Designing a minibinder against YtrA

Target, the HTH-type transcriptional repressor YtrA from Planctomycetaceae: MQIQITTGSNVPIYKQIVEQVRQAVASGDLKEGDPLPSVRALANKLVINHNTVAKAYAHIVQEGIAVAQPGRGLFASAVRNIYSDSERQRRLQEAFDRFVSDVLSLGYTKDELSQFLHDKIADSVLIKE

Starting binder, 63 residues: MSKLTEEEKETMKEYLKIVEEHPGNEKLAYGIYSVVKEAYGEEEENKEYVEEFREEVEEILNQ

This is the structural model for those sequences.
């Protein structure tokens, strides 16, 4: 798992950590049962305050992205357990809106975008059947 | 007596509130305790606060 912090972003550092851990679990970069680095180890690696990592990890635990094994630290959860159906729908809609916004000025028609997405989804090795 | 700042003390109260809001959720409680222990438990000056936090978590789980 590689985490990259962007300073000067409008996204707080702790939220950047939460999102990247969530993405690592969702993509399989962190598998169910894989250990997370300790709060202090990650803070040292990223050269940030350990309180920022602690805040991120508290959110990760509260969201069910990771669970403690007593005396052994935090471990990644199964992908299915980290989102409700309504939250999945909300995130999918937000991602689609951002995609449309990013490409709006390129002048694609609805048919062109529909065909593009169909072909890309069909070719993707990450999207399961 | 402690290296914990006033902000850090307030944050630990927020962590405890998360545990209190989900009584009986052992996974959440031990998860939050693990975060507190990893953040503060290595420093001798903080051990009393970490132990008090652990005791409060255990009390909540035994309600």
């Amino acid at each position: 798992m590689q985490i990259q912090i962007t300073t000067g972003s409008n996204v707080p550092i702790y939220k950047q950590i939460v999102e990247q851990v969530r993405q690592a679990v969702a993509s399989g970069d962190l598998k169910e049962g894989d250990p997370l680095p300790s709060v202090r180890a990650l803070a040292n690696k990223l050269v940030i305050n350990h309180n920022t990592v602690a805040k991120a990890y508290a959110h990760i635990v509260q969201e069910g992205i990771a669970v403690a094994q007593p005396g052994r630290g935090l471990f990644a959860s199964a992908v299915r357990n980290i989102y409700s159906d309504s939250e999945r729908q909300r995130r999918l809609q937000e991602a689609f809106d951002r995609f449309v916004s990013d490409v709006l000025s390129l002048g694609y028609t609805k048919d062109e975008l529909s065909q593009f997405l169909h072909d890309k989804i069909a070719d993707s090795v990450l999207i399961k059947e | 007596m402690s290296k914990l700042t006033e902000e850090e003390k307030e944050t630990m109260k927020e962590y405890l509130k998360i545990v209190e809001e989900h009584p009986g959720n052992e996974k959440l409680a031990y998860g939050i305790y693990s975060v507190v222990k990893e953040a503060y438990g290595e420093e001798e000056e903080n051990k009393e606060y970490v132990e008090e936090f652990r005791e409060e978590v255990e009390e909540i789980l035994n309600q």

The site spans the target's helical residues Val39, Arg40 and His50 through Gln62, with nearby loops and strand residues such as Leu74. The binder meets it with two helices and a loop. All structures and binding outcomes here are computed, not measured. Each mutant is compared with the reference, the best design so far.

Q: What does E38Q do to the binder?

A: It is predicted to stabilize the complex and enters the reference. Like glutamate, Gln38 in helix 2 rests against target Ser38 and Val39 and hydrogen-bonds to the Val39 backbone. The contacts do not explain the gain, though a neutral amide may be easier to bury.

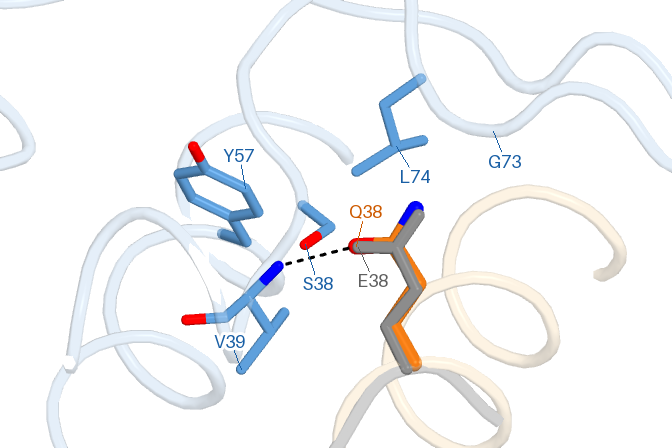
E38Q near target Ser38 and Val39, with the old side chain gray, the new one orange and target residues blue. Here and below, any dashes link polar atoms that lie close in one sampled model; the text goes by what most predictions agree on, which may be fewer bonds.

Q: How do I18Q, L28N and G31M fare together?

A: The mutant underperforms badly in silico and has no reliable pose. Binder Ile18 and Leu28 normally cover target Gln62, with Leu28 also reaching Val61. Polar replacements may weaken that cover, or methionine may crowd the space beside Gly31.

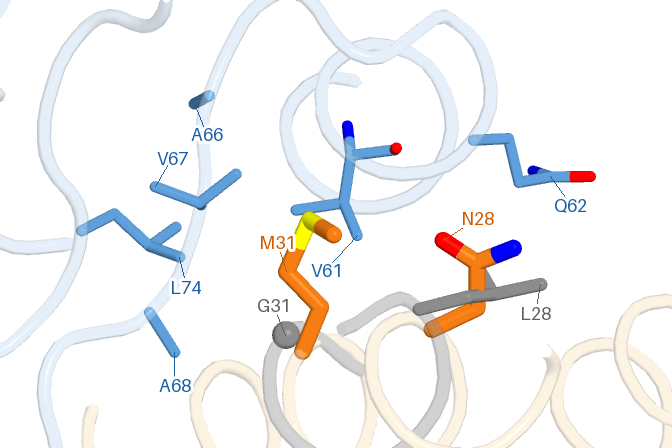
G31M and L28N overlaid on the earlier pose, near target Val61, Gln62 and Leu74.

Q: What follows from I18V, Y40F and E43N?

A: They are computed to be unfavorable. Binder Val18 still meets target Gln62, but Phe40 lacks the hydroxyl that bonded to target Asn51, and Asn43 loses the salt bridge to target Arg40. New links, including a bridge from binder Glu42 to that arginine, apparently cannot compensate.

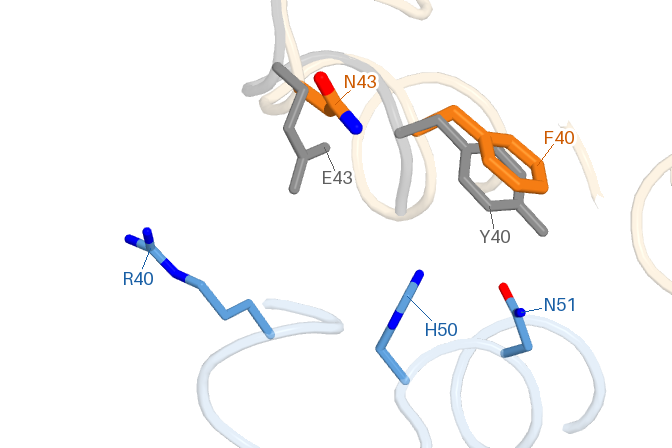
Y40F and E43N beside target Arg40, His50 and Asn51.

Q: What about I32W with E43Q?

A: The pair is predicted to destabilize the complex greatly. Binder Trp32 keeps isoleucine's contacts with target Ala58 and Val61 and adds others, but binder Glu8 and Tyr15 lose their hydrogen bonds, suggesting that the large ring shifts the pose. Neutral Gln43 also gives up the bridge to target Arg40.

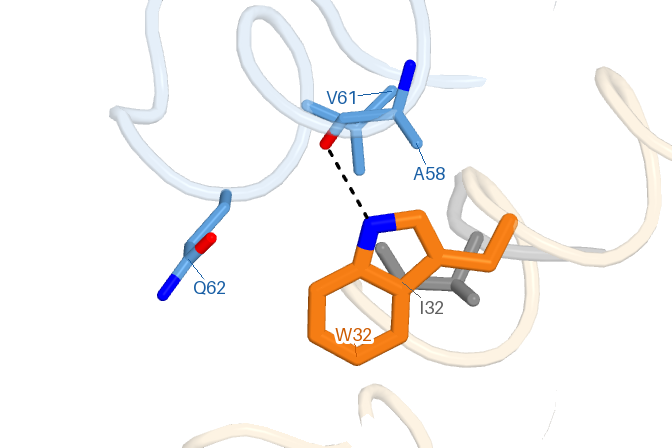
I32W near target Ala58, Val61 and Gln62, with the old binder overlaid on the new pose.

Q: How do I18Q, S34I and Q38T compare with the reference?

A: They underperform severely in silico, leaving the binding mode uncertain. The original side chains touch target Gln62, Leu74 and Val39, respectively. Threonine may be too short for glutamine's backbone hydrogen bond, but no single cause can be assigned.

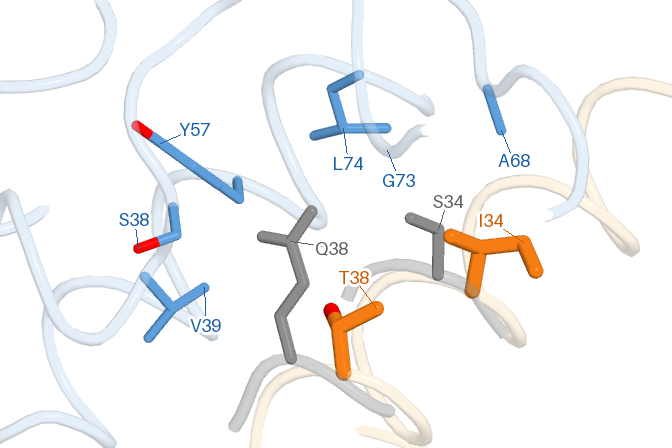
Q38T and S34I near target Ser38, Val39 and Leu74.

Q: What happens with S34I, V35L and E43L?

A: This mutant is computed to be highly unfavorable, with no dependable pose. Larger side chains may crowd target Leu74, Ala54 and Tyr57, where binder Ser34 and Val35 sit, and leucine cannot replace the charge facing target Arg40.

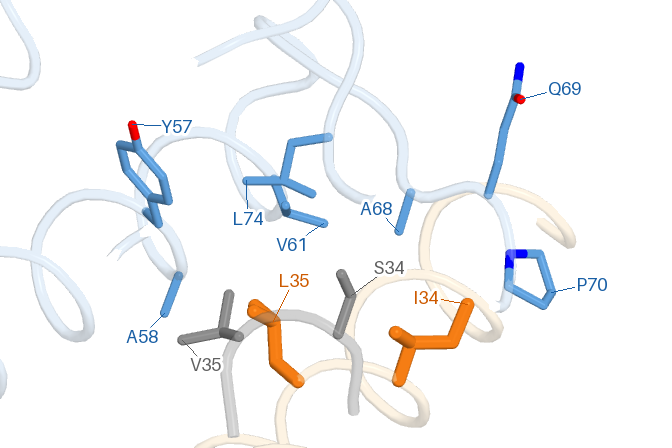
V35L and S34I near target Tyr57, Ala58 and Leu74.

Q: What is the effect of M1P, E26R and S34T?

A: The mutant outperforms in silico, and all three replacements are carried forward. Binder positions 1 and 26 make no lasting target contact before or after. Thr34 keeps serine's contact with target Leu74 and adds Gly73, so its extra methyl plausibly helps, although it is not tested alone.

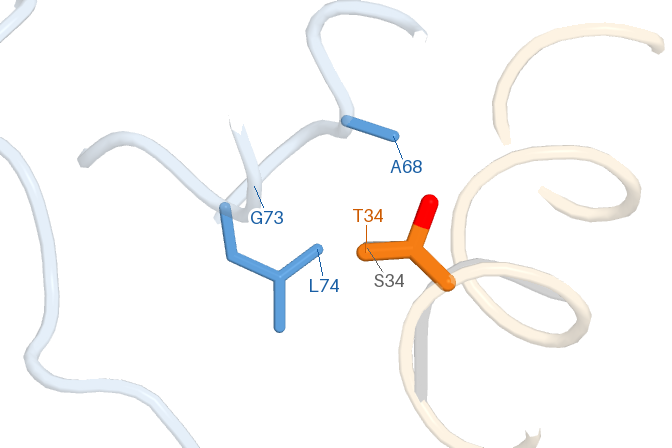
S34T beside target Gly73 and Leu74.

Q: What does E43D do?

A: It is computed to be roughly neutral, and Glu43 stays. The shorter aspartate still forms the salt bridge to target Arg40, suggesting that this binder loop accommodates either acid.

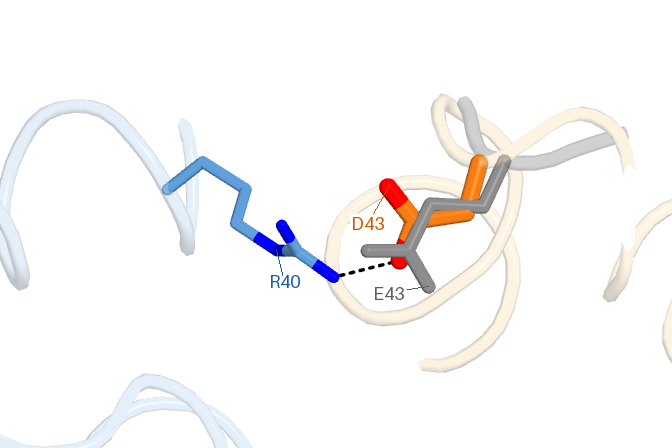
E43D beside target Arg40.

Q: How does I18H with G31W fare?

A: Together they are predicted to destabilize the complex sharply, and no trustworthy pose emerges. Binder Gly31 lies close to target Val61, Ala68 and Leu74, probably leaving little room for tryptophan. Histidine may also cover target Gln62 less well than Ile18.

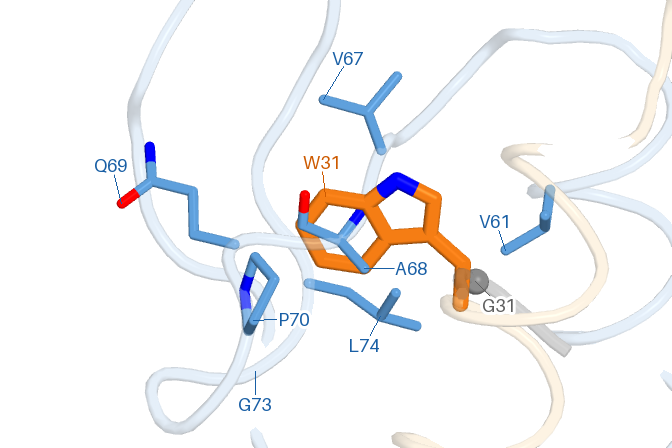
G31W overlaid on the earlier pose, near target Val61, Ala68 and Leu74.

Q: What comes of E8D and Y15L?

A: These helix 1 replacements are computed to be favorable, and both join the reference. Binder Asp8 hydrogen-bonds to target His50 as well as Asn51. Leu15 loses tyrosine's bond to the target Lys55 backbone but still contacts Ala58. Binder Glu7 and Thr11 gain hydrogen bonds to target Asn49 and Asn51, respectively, so the shorter side chains may let the helix settle closer.

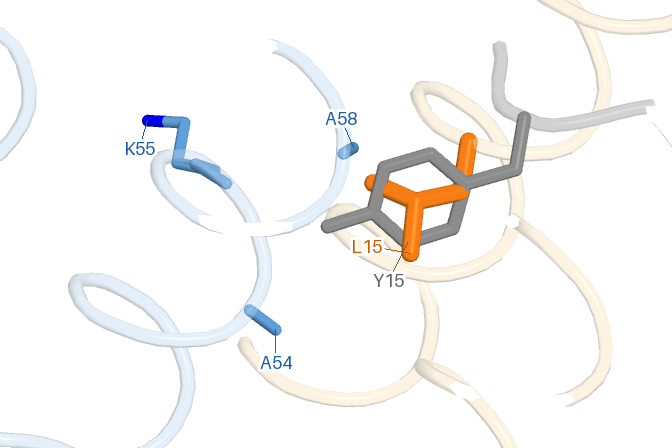
Y15L near target Ala54, Lys55 and Ala58.

Q: What about E7D, D8T and Y40H?

A: The mutant underperforms by a wide margin in silico. Binder Asp7 lets go of target Asn49 and Asn51. Thr8 and His40 still bond to target Asn51 but both lose His50, and binder Thr11 loses its hydrogen bond. Thinning this polar network probably contributes.

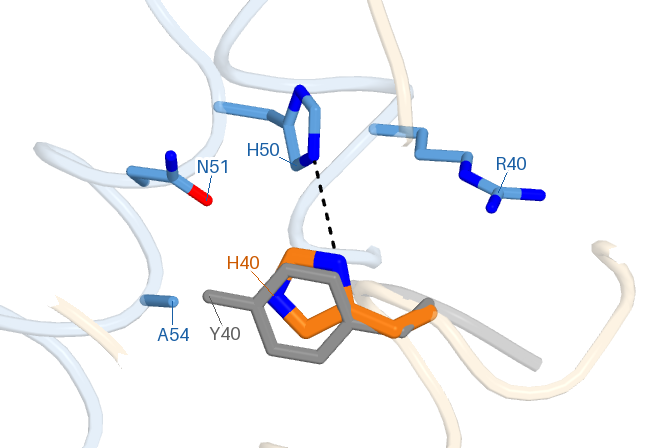
Y40H near target Arg40, His50 and Asn51.

Q: How do L28F and T34D perform?

A: A large destabilization of the complex is predicted. Binder Phe28 keeps leucine's contacts with target Val61 and Gln62. Asp34 trades packing against target Gly73 and Leu74 for a hydrogen bond to the Gly71 backbone. Charge may suit this nonpolar patch poorly, though the added bulk at 28 could also matter.

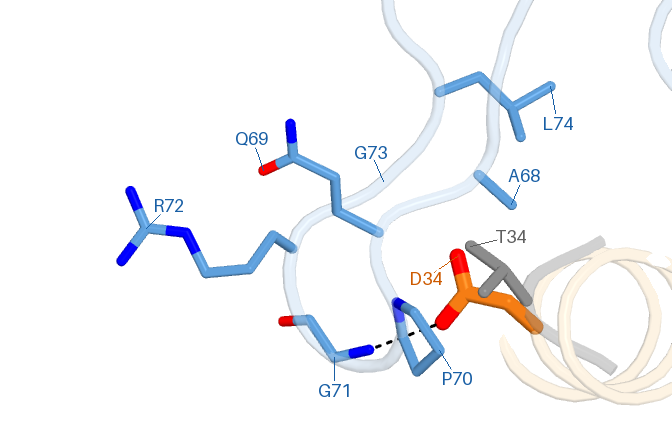
T34D near target Gly71, Gly73 and Leu74.

Q: What do T11I and I18M do?

A: The mutant performs about equally in silico and is not kept. Binder Ile11 touches target Asn51 without threonine's hydrogen bond, and binder Glu7 loses its bond to Asn49. Met18 reaches target Ala58 as well as Gln62, perhaps offsetting those losses.

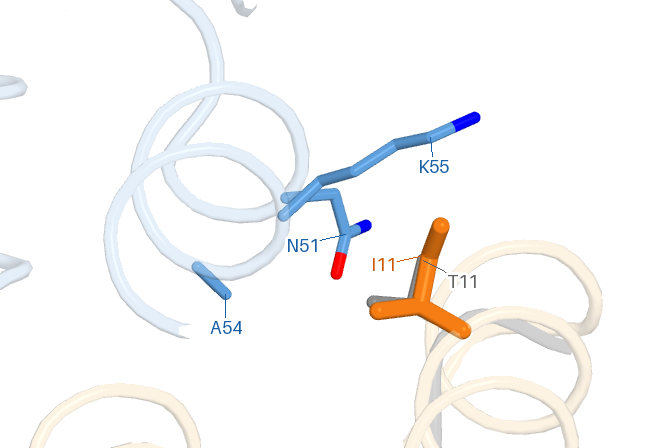
T11I near target Asn51, Ala54 and Lys55.

Q: What is the result of V35I?

A: Predicted stability is essentially unchanged, so Val35 remains. Isoleucine adds target Ala58 and Leu74 to valine's contacts with Ala54 and Tyr57, while binder Leu15 loses Ala58. The extra carbon seems merely to redistribute the packing.

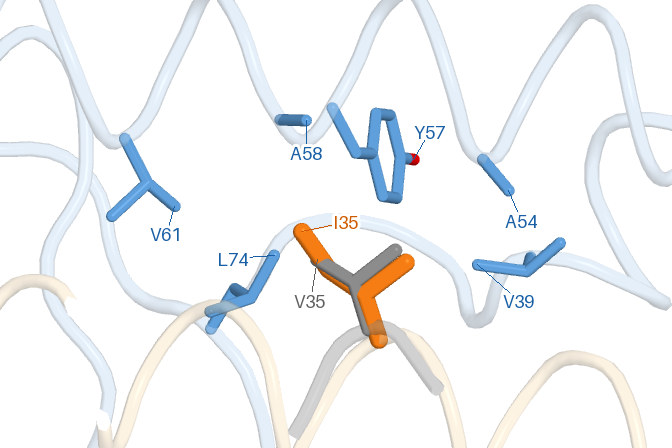
V35I among target Ala54, Tyr57, Ala58 and Leu74.

Q: How does Y40R fare?

A: This single replacement is computed to be strongly unfavorable. The arginine keeps a hydrogen bond to target Asn51 but loses tyrosine's packing against His50, and binder Thr11 and Glu42 also lose contacts. The ring probably matters, and the new positive charge may repel the target's own Arg40.

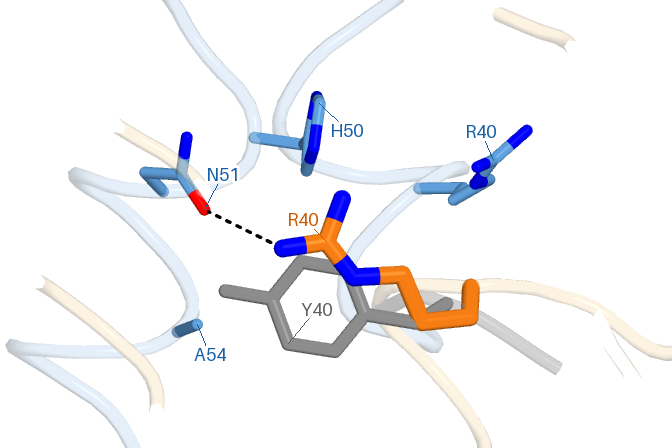
Y40R near target Arg40, His50 and Asn51.

Q: What follows from H22L with A39M?

A: The pair underperforms heavily in silico and cannot be placed with confidence. Binder His22 only grazes target Gln62, whereas Ala39 sits against target Val39 and bonds through its backbone to Arg40. Crowding by methionine is a plausible, unproven cause.

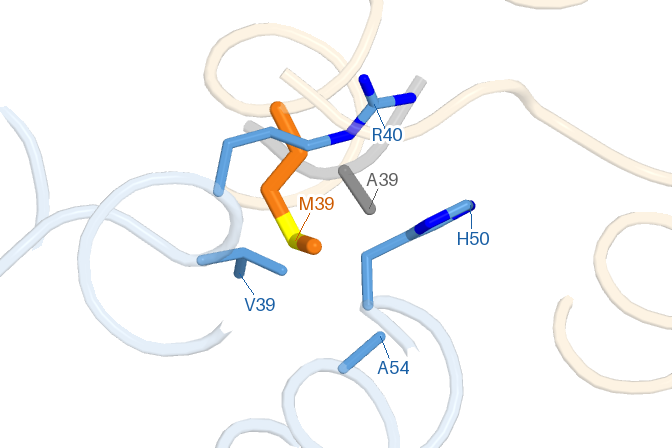
A39M overlaid on the earlier pose, near target Val39, Arg40 and His50.

Q: What happens with H22S, Y30E and A39E?

A: They are predicted to destabilize the complex markedly. Binder positions 22 and 30 have little target contact either way. Glu39 gains a salt bridge to target Arg40 and touches His50, but binder Gln38 stops packing against target Val39, and Tyr40 against His50. The longer side chain may displace its neighbors.

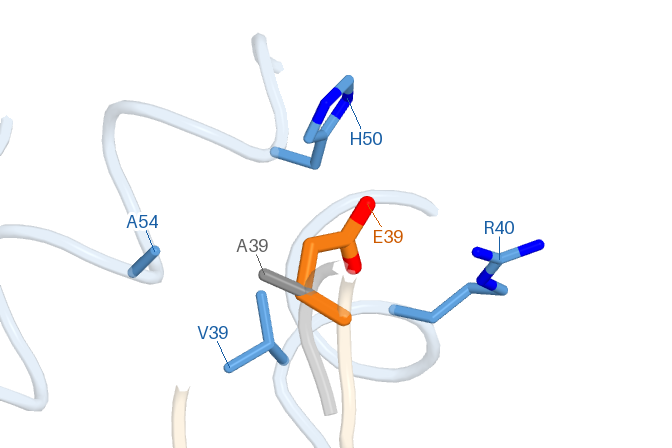
A39E near target Val39, Arg40 and His50.

The best design overall carries M1P, E8D, Y15L, E26R, S34T and E38Q. It far outperforms the start in silico and has a confidently predicted interface.

Final sequence: PSKLTEEDKETMKELLKIVEEHPGNRKLAYGIYTVVKQAYGEEEENKEYVEEFREEVEEILNQ

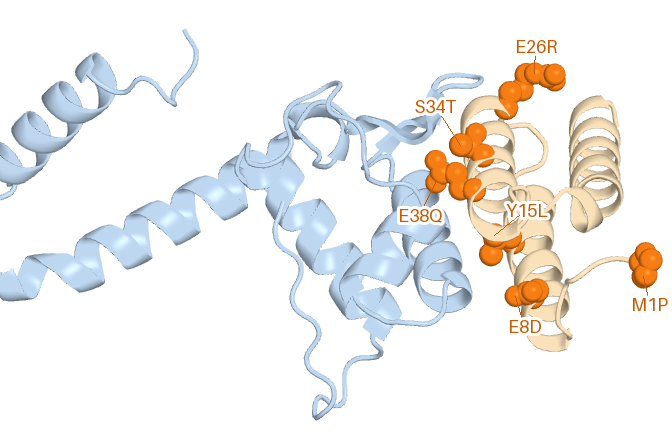
The final complex, with the target pale blue, the binder pale orange and side chains that differ from the start as orange spheres.

Against this target, the predictions favor a nonpolar center with polar contacts alongside. Binder Leu15, Ile18, Leu28, Ile32 and Val35 cover the target helix from Ala54 to Gln62, while a small Thr34 meets Gly73 and Leu74. Binder Glu7, Asp8 and Thr11 supply hydrogen bonds around target Asn49, His50 and Asn51, and Tyr40 offers both a ring for His50 and a hydroxyl for Asn51. Neutral Gln38 suits the target Val39 backbone, and either acid at binder position 43 pairs with target Arg40.

The predictions disfavor arginine at binder position 40. Less certainly, since these replacements come only in combination, they argue against bulk at 31, 32 and 39, isoleucine or aspartate at 34, polar residues at 18 and 28, and losing the charge at 43. Added contacts bring no predicted gain in the mutants where neighbors lose theirs.